# Designing a minibinder against a GIY-YIG domain-containing protein

The target is a GIY-YIG domain-containing protein.

Target sequence: MKGTYTLLIKLPRDREIKIGALGEIMFREGGYAYVGSGLKSLEARIERHLREEKRYHWHIDYFLPESKIKKVIYIESDKRKECVIAYKLDEVFSKIEDFGSSDCKCKSHLFFSKHISKLEEKIVSIFREIGSKPRKW

Starting binder sequence: MKKRRLRSEEVEDLLFGVNVARRLGRGSLYPAFRLLARDVSIERVTSAETLEDSEDEKRLRVRYRDKDGRERTLELRFRKIGENEWELEYS

Structure prediction before any mutation:
């Protein structure tokens, strides 16, 4: 299927992580939301993020080994909605500047909250607001 | 038969991990089964079946290959016993 997804991720402790060309970034312990799309196969994209062994291509690939994906929430869509979602998350949550956004006008596709449940609540609200039915993986 | 007390977050983690294992087929799920690591040696999950899924009780049957290459079955029963307290029974 085609769609847009969010990864709800927990970082268990403060960590400095080298994120490819972005360099060393200090990440706070807490919750993170990553926004992406799978226009060829949503399933294959999500499954790639969930695998423990993979090549490093995207910024998110450097972050995930240090963290734990807790949930995946997605919508089925023929259109890329990740920038719409990212803009709405940016209104409420801190962002990791330039993370995962080289292909779009967004400032970031990775957002932070000390409490991961707040990210989840807002993501579900955003999906419903844009007329989409959120689903859990 | 083993029993453990779990918080709701730990139940959610284990259920998510079982679902990931079912979808990936051959992936390692050691993080999801860390809570059971002393009793269960999982190399790969081959299938997972939901037997019960209610607000107060969840039951799953997980078929897996252990690290010695043997096919085994793990039966998981989660029962809610308090506001943020669950009992996990497994064999």
């Amino acid at each position: 299927m085609k769609g847009t997804y969010t990864l709800l991720i927990k970082l268990p402790r403060d960590r400095e992580i080298k994120i490819g060309a972005l360099g060393e970034i200090m990440f706070r312990e807490g919750g993170y939301a990553y926004v992406g799309s799978g226009l060829k196969s949503l399933e294959a994209r999500i499954e790639r993020h969930l695998r423990e062994e993979k090549r490093y291509h995207w910024h998110i690939d450097y972050f995930l080994p240090e963290s734990k994906i807790k949930k995946v929430i997605y919508i089925e869509s023929d259109k890329r909605k990740e920038c719409v979602i990212a803009y709405k998350l940016d209104e409420v949550f801190s962002k990791i500047e330039d993370f995962g956004s080289s292909d779009c006008k967004c400032k970031s596709h990775l957002f932070f909250s000390k409490h991961i449940s707040k990210l989840e609540e807002k993501i579900v609200s955003i999906f419903r607001e844009i007329g989409s039915k959120p689903r859990k993986w | 038969m083993k029993k453990r007390r779990l918080r709701s977050e730990e139940v959610e983690d284990l259920l998510f991990g079982v679902n990931v294992a079912r979808r990936l087929g051959r992936g390692s799920l050691y993080p999801a089964f860390r809570l059971l690591a002393r009793d269960v040696s999982i190399e790969r999950v081959t299938s997972a079946e939901t037997l019960e899924d209610s607000e107060d009780e969840k039951r799953l049957r997980v078929r897996y290959r252990d690290k010695d290459g043997r096919e085994r079955t793990l039966e998981l029963r989660f029962r809610k016993i308090g506001e943020n307290e669950w009992e996990l029974e497994y064999s």

Every structure and outcome here comes from computation, so "better" and "worse" refer to predictions rather than measured affinities.

1. The first mutant combines F16E and S28Y. F16, in the binder's first helix, lies against target L50 and the strand from I69 to V72, while the loop residue S28 only grazes target E52. The pair appears detrimental to predicted binding, and the starting design remains the incumbent. No reliable pose emerges. Replacing a well-packed ring with a charge is the likely cause, although S28Y may contribute.

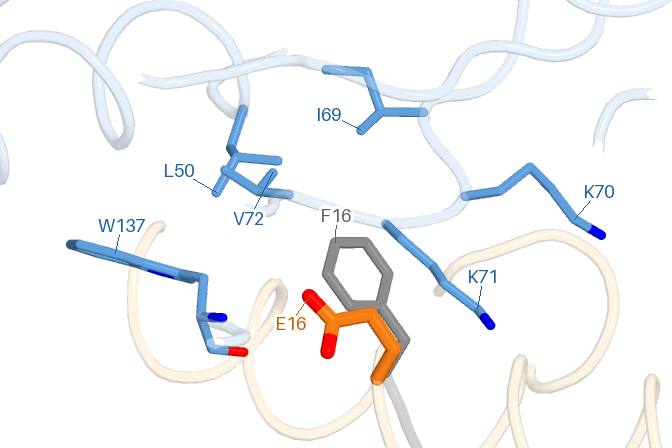
F16E is overlaid on the earlier pose near target L50, I69 to V72 and W137, with the old side chain gray, the new one orange and target residues blue. Dashes in these pictures mark polar contacts in a single prediction; the description keeps to bonds found in a majority of the models.

2. L29D changes a binder loop residue that has no stable contact with the target. This mutant is predicted to perform better than the incumbent and replaces it. D29 finds no lasting partner either, so direct contacts do not explain the gain. An acid may simply suit the approach to a lysine-rich surface.

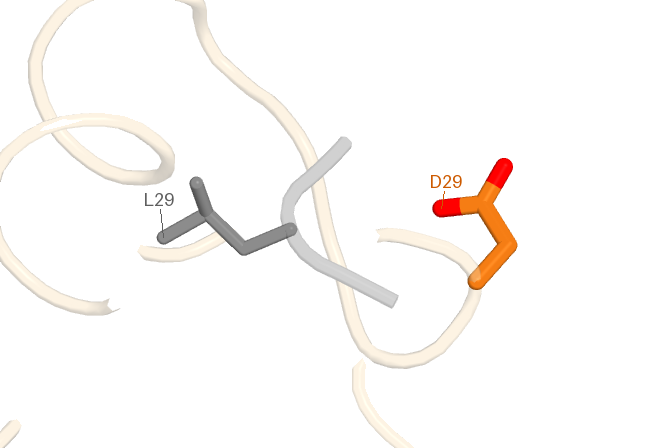
L29D is shown with the old binder overlaid on the new pose and no target residue near enough to draw.

3. R23M replaces a first-helix arginine that rests on target W137. Given this mutation, the binder is expected to bind less well, so R23 stays. M23 touches target I46 and E47 as well as W137, and binder E12 gains a salt bridge to target K71. These additions leave the decline unexplained: more contacts need not make a better design.

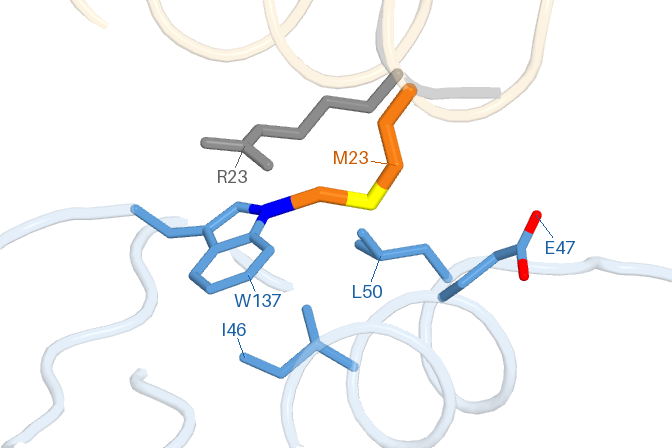
R23M is shown with target I46, E47, L50 and W137.

4. E9F alters a first-helix glutamate that forms salt bridges with target K10 and K70. The modelled interaction is disfavoured, and the mutation is dropped. The mutant cannot be placed on the target with confidence. A bulky, uncharged ring is plausibly a poor neighbour for these lysines.

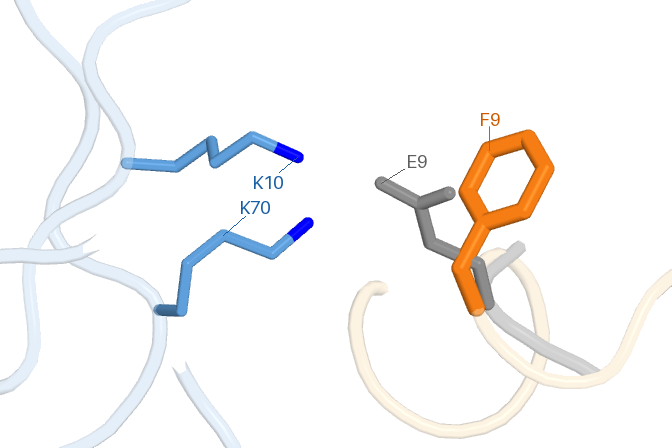
E9F is shown with target K10 and K70.

5. This mutant carries E12D and R23V in the first helix, L35E in the second helix and F78L in the fourth strand. Of the old residues, only R23 touches the target consistently, at W137. After these mutations the binder is predicted to bind far more tightly, and all four enter the incumbent. D12 lies against target K71 and forms salt bridges with K71 and K136, despite the nearby like charge of E120. V23 nestles against target E47, L50, R51 and W137, while E35 and L78 make no stable contact. Binder F16 and N19 now pack on W137, and binder R22 pairs with E47. The binder's E9 and D13 lose their salt bridges to K70 and K68 respectively, and N19 loses its hydrogen bond to the W137 backbone. The helix seems to settle into a better fit, but no single mutation can take the credit.

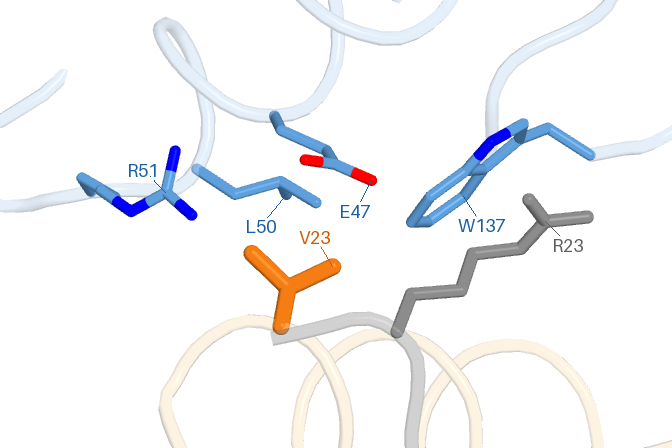
R23V is shown with target E47, L50, R51 and W137.

6. L24I changes a first-helix leucine that now just brushes target L50 and R51. It appears detrimental to predicted binding and is not kept. I24 packs against L50, but binder V23 loses that contact. The salt bridges from binder R22 to target E47 and from binder D29 to target K68 disappear, and D29 comes near the like charge of target E52. Branching close to the backbone may nudge the helix and the following loop out of position.

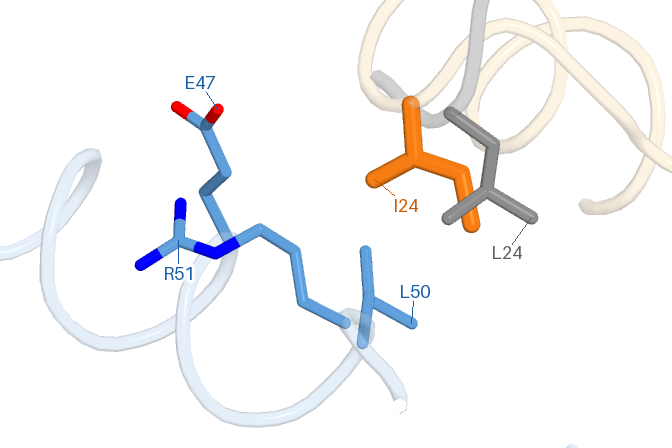
L24I is shown with target E47, L50 and R51.

7. D29N and Y30R change adjacent binder loop residues. In the incumbent, D29 holds target K68 through a salt bridge and a backbone hydrogen bond, while Y30 lies against K68 and hydrogen-bonds to the backbone of target I69. The mutant is predicted to perform far worse and is discarded. N29 has no stable partner, and R30 bonds to the backbone of target K70 while sitting near its positive charge. Binder D13 loses its salt bridge to K70, and binder F16 loses target L50 and V72. Removing an acid and adding a base probably both work against a lysine-rich strand.

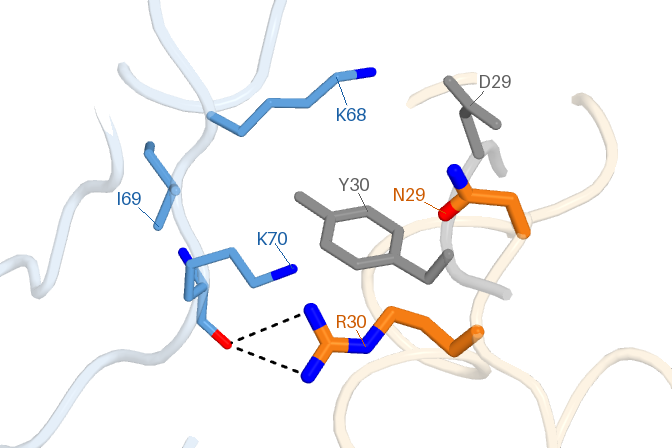
Y30R and D29N are shown with target K68, I69 and K70.

8. D13Y and D29I replace the first-helix aspartate paired with target K70 and the loop aspartate paired with target K68. With both, the binder is expected to bind much more weakly, so the incumbent stands. No dependable pose is found. Neither replacement can balance a lysine's charge, which is a likely reason, though their effects cannot be separated.

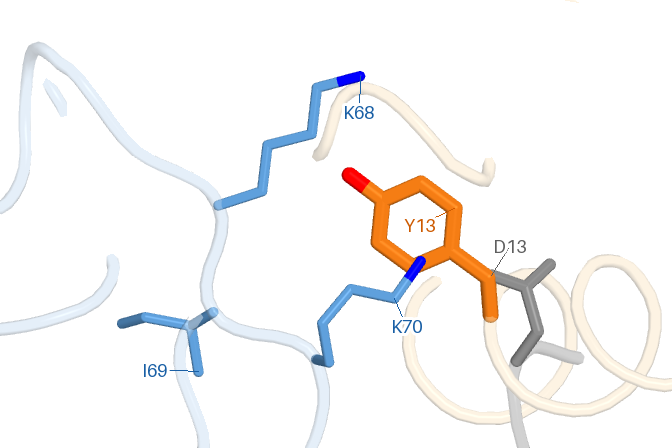
D13Y is shown with target K68, I69 and K70.

9. F16V comes with R26D. Binder F16 touches target L50, I69 to V72 and W137, and the loop residue R26 forms a salt bridge with target E52. The modelled interaction is strongly disfavoured, and neither mutation is kept. The binder's placement becomes uncertain. Valine is probably too small to cover the ring's patch, and an aspartate at 26 could repel E52.

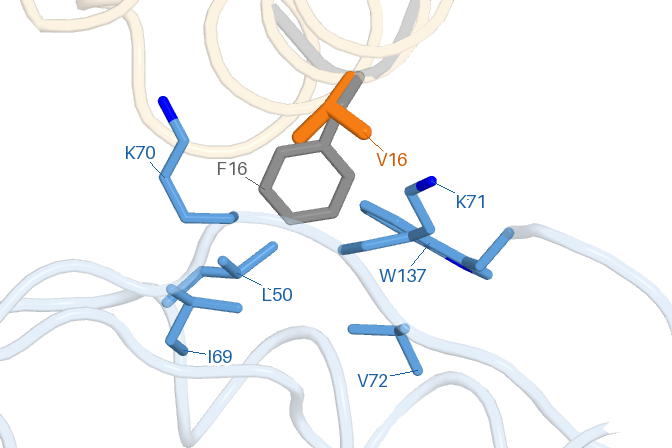
F16V is overlaid on the earlier pose near target L50, I69 to V72 and W137.

10. V18I enlarges a first-helix residue with no regular target contact. After this mutation the binder is predicted to bind about as before, and V18 stays. I18 also stays clear of the target. The salt bridges from binder R22 to target E47 and from binder D29 to target K68 drop out, a warning that a missing bridge in a model does not always carry a cost.

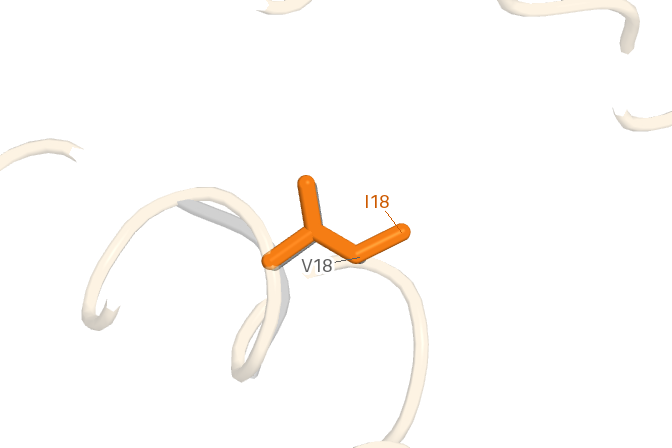
V18I is shown with no target residue near enough to draw.

11. L51A trims a leucine in the binder's second strand that makes no lasting contact with the target. It appears inconsequential for predicted binding, and the incumbent is unchanged. A51 is likewise outside the interface, which probably explains the tolerance.

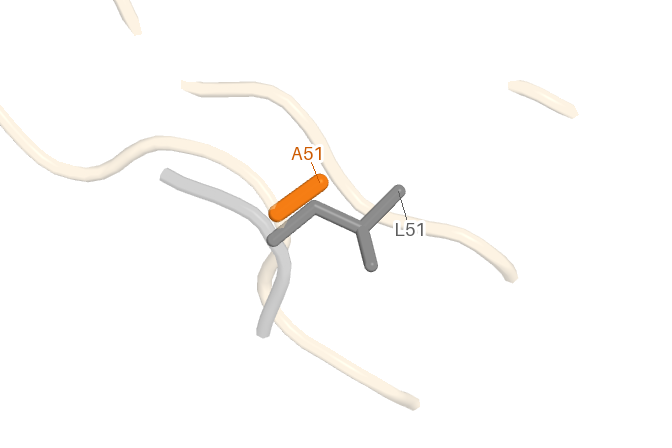
L51A is shown with no target residue in range.

12. D13E is paired with S41G. Binder D13 forms a salt bridge with target K70, while the loop residue S41 has no stable target partner. This mutant is predicted to perform better and becomes the incumbent. E13 keeps the bridge, G41 makes no steady contact, and binder F16 loses touch with target L50. The longer acid may reach K70 more comfortably, or glycine may ease its loop, but the contacts do not settle the matter.

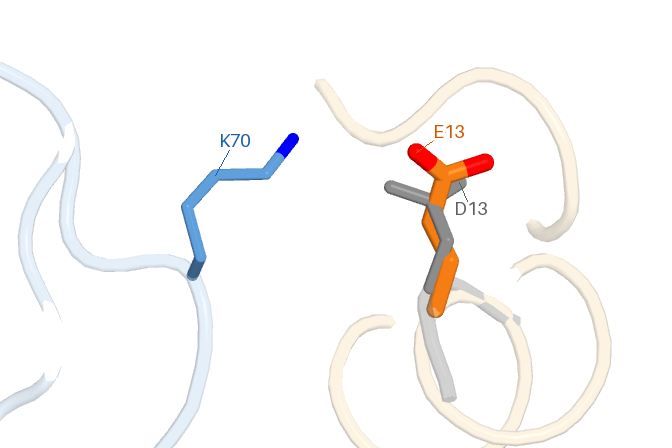
D13E is shown with target K70.

13. D29S replaces the loop aspartate that holds target K68 by a salt bridge and a backbone hydrogen bond. Given serine here, the binder is expected to bind less well, so D29 stays. S29 keeps the backbone bond and trades the salt bridge for an ordinary hydrogen bond to K68. This single mutation suggests that the negative charge contributes something polarity alone does not.

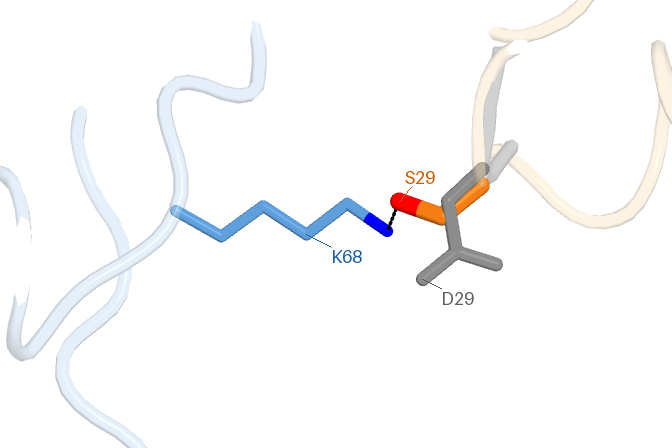
D29S is shown with target K68.

14. R22S shortens the first-helix arginine paired with target E47. The modelled interaction is disfavoured, and the mutation is set aside. S22 makes no stable contact, presumably because it has neither the reach nor the charge to engage E47.

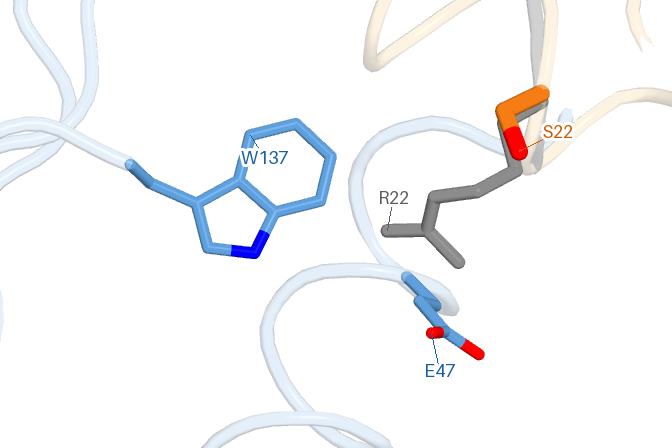
R22S is shown with target E47 and W137.

15. This mutant combines R22K, L24W, D29R and Y30G. In the binder's helix, R22 pairs with target E47 and L24 skims L50 and R51, while in its loop D29 and Y30 hold target K68 and the I69 backbone. After these mutations the binder is predicted to bind far more loosely, and none is kept. No convincing pose results. Charge reversal beside K68, loss of the tyrosine ring and crowding by tryptophan are all plausible causes. The conservative R22K cannot be judged in this company.

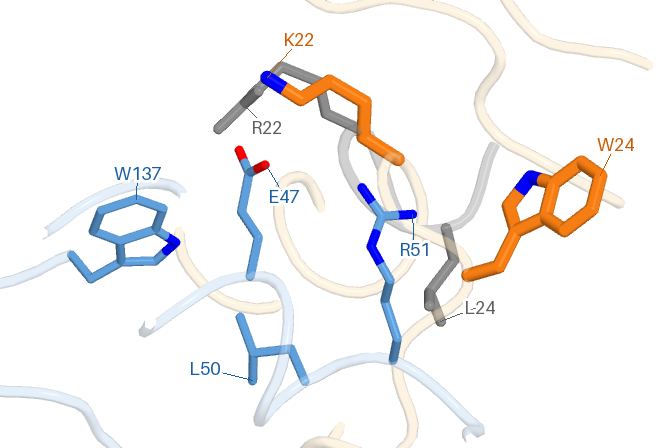
L24W and R22K are shown with target E47, L50, R51 and W137.

16. D12N and D29E alter the binder aspartate that packs and pairs with target K71 and K136, and the one that holds target K68. Together they appear highly detrimental to predicted binding, and the incumbent stands. N12 still touches K71 and hydrogen-bonds to K136, but its salt bridges are gone. E29 retains only the backbone bond to K68. Position 12 may need the charge, and position 29 the shorter acid, though neither mutation is tested alone.

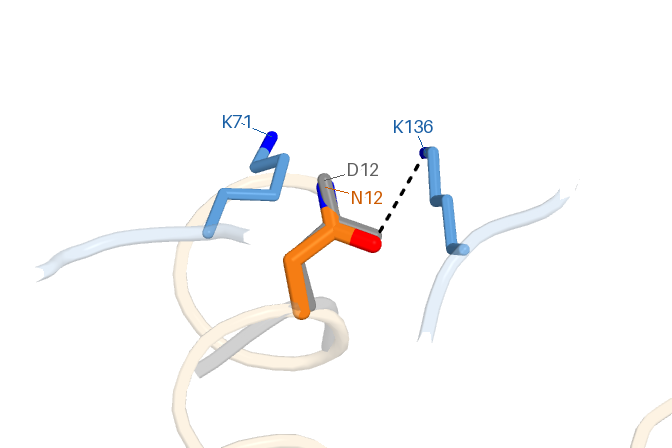
D12N is shown with target K71 and K136.

17. R22M and L24Y replace the binder arginine paired with target E47 and the leucine that lightly touches target L50 and R51. The mutant is predicted to perform far worse than the incumbent and is discarded. Y24 packs against L50 and R51 and hydrogen-bonds to the E47 backbone, and binder N19 regains its bond to the backbone of target W137. However, M22 has no stable partner, binder V23 loses L50, and binder D29 loses its salt bridge to target K68. The tyrosine may win its contacts by displacing its neighbours, adding to the loss of the arginine.

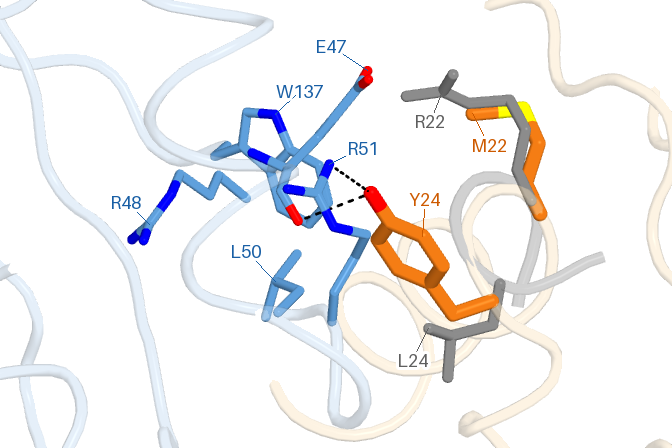
L24Y and R22M are shown with target E47, R48, L50, R51 and W137.

18. E13Q and F16N change the binder glutamate paired with target K70 and the ring lying on target I69 to V72 and W137. The modelled interaction is strongly disfavoured, and both mutations are dropped. The mutant has no trustworthy pose. Neutral amides probably substitute poorly for both a charge and a broad nonpolar surface.

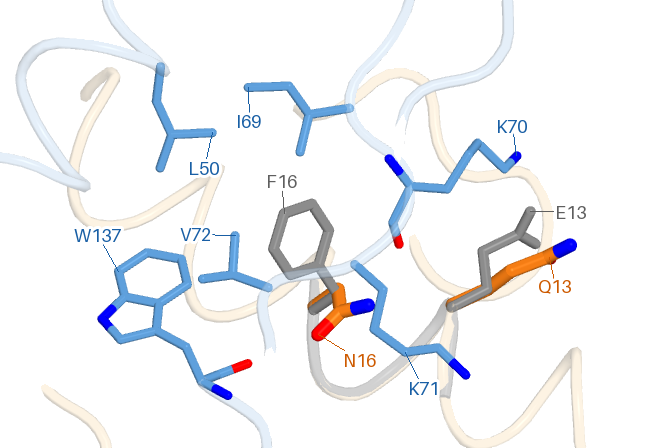
F16N and E13Q are overlaid on the earlier pose near target L50, I69 to V72 and W137.

The best design is mutant 12, which carries E12D, D13E, R23V, L29D, L35E, S41G and F78L relative to the start. It is predicted to bind far better than the starting design, and its interface is modelled with confidence.

Final binder sequence: MKKRRLRSEEVDELLFGVNVARVLGRGSDYPAFRELARDVGIERVTSAETLEDSEDEKRLRVRYRDKDGRERTLELRLRKIGENEWELEYS

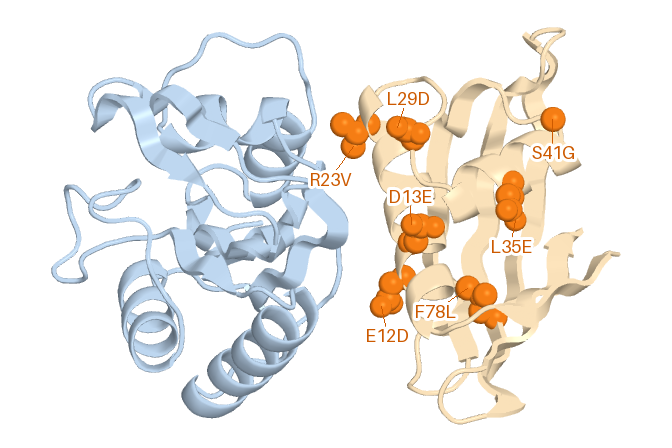
The final complex shows the target in pale blue and the binder in pale orange, with side chains that differ from the start as orange spheres.

Against this target, the predictions favour a helix with a nonpolar face bordered by complementary charges, supported by the following loop. At the centre, binder F16 spreads a large ring over target I69 to V72 and W137. Binder V20 touches L50, N19 touches W137, and the compact V23 meets E47, L50 and W137. Every mutant replacing F16 loses a reliable pose, although each also carries a second mutation.

Around this centre, the predictions favour acids facing the target's lysines: binder D12 for K71 and K136, E13 for K70, and D29 for K68. Binder Y30 adds packing on K68 and a hydrogen bond to the I69 backbone, and R22 supplies a long, positive side chain for target E47. Single mutations give the clearest support to D29 and R22, and to keeping leucine at 24.

The predictions argue against neutralising those acids, placing basic residues beside the lysine-rich strand, putting a ring at binder position 9, shrinking F16, or using isoleucine or an aromatic residue at 24. Binder positions 18 and 51 tolerate the changes tried but offer no predicted gain.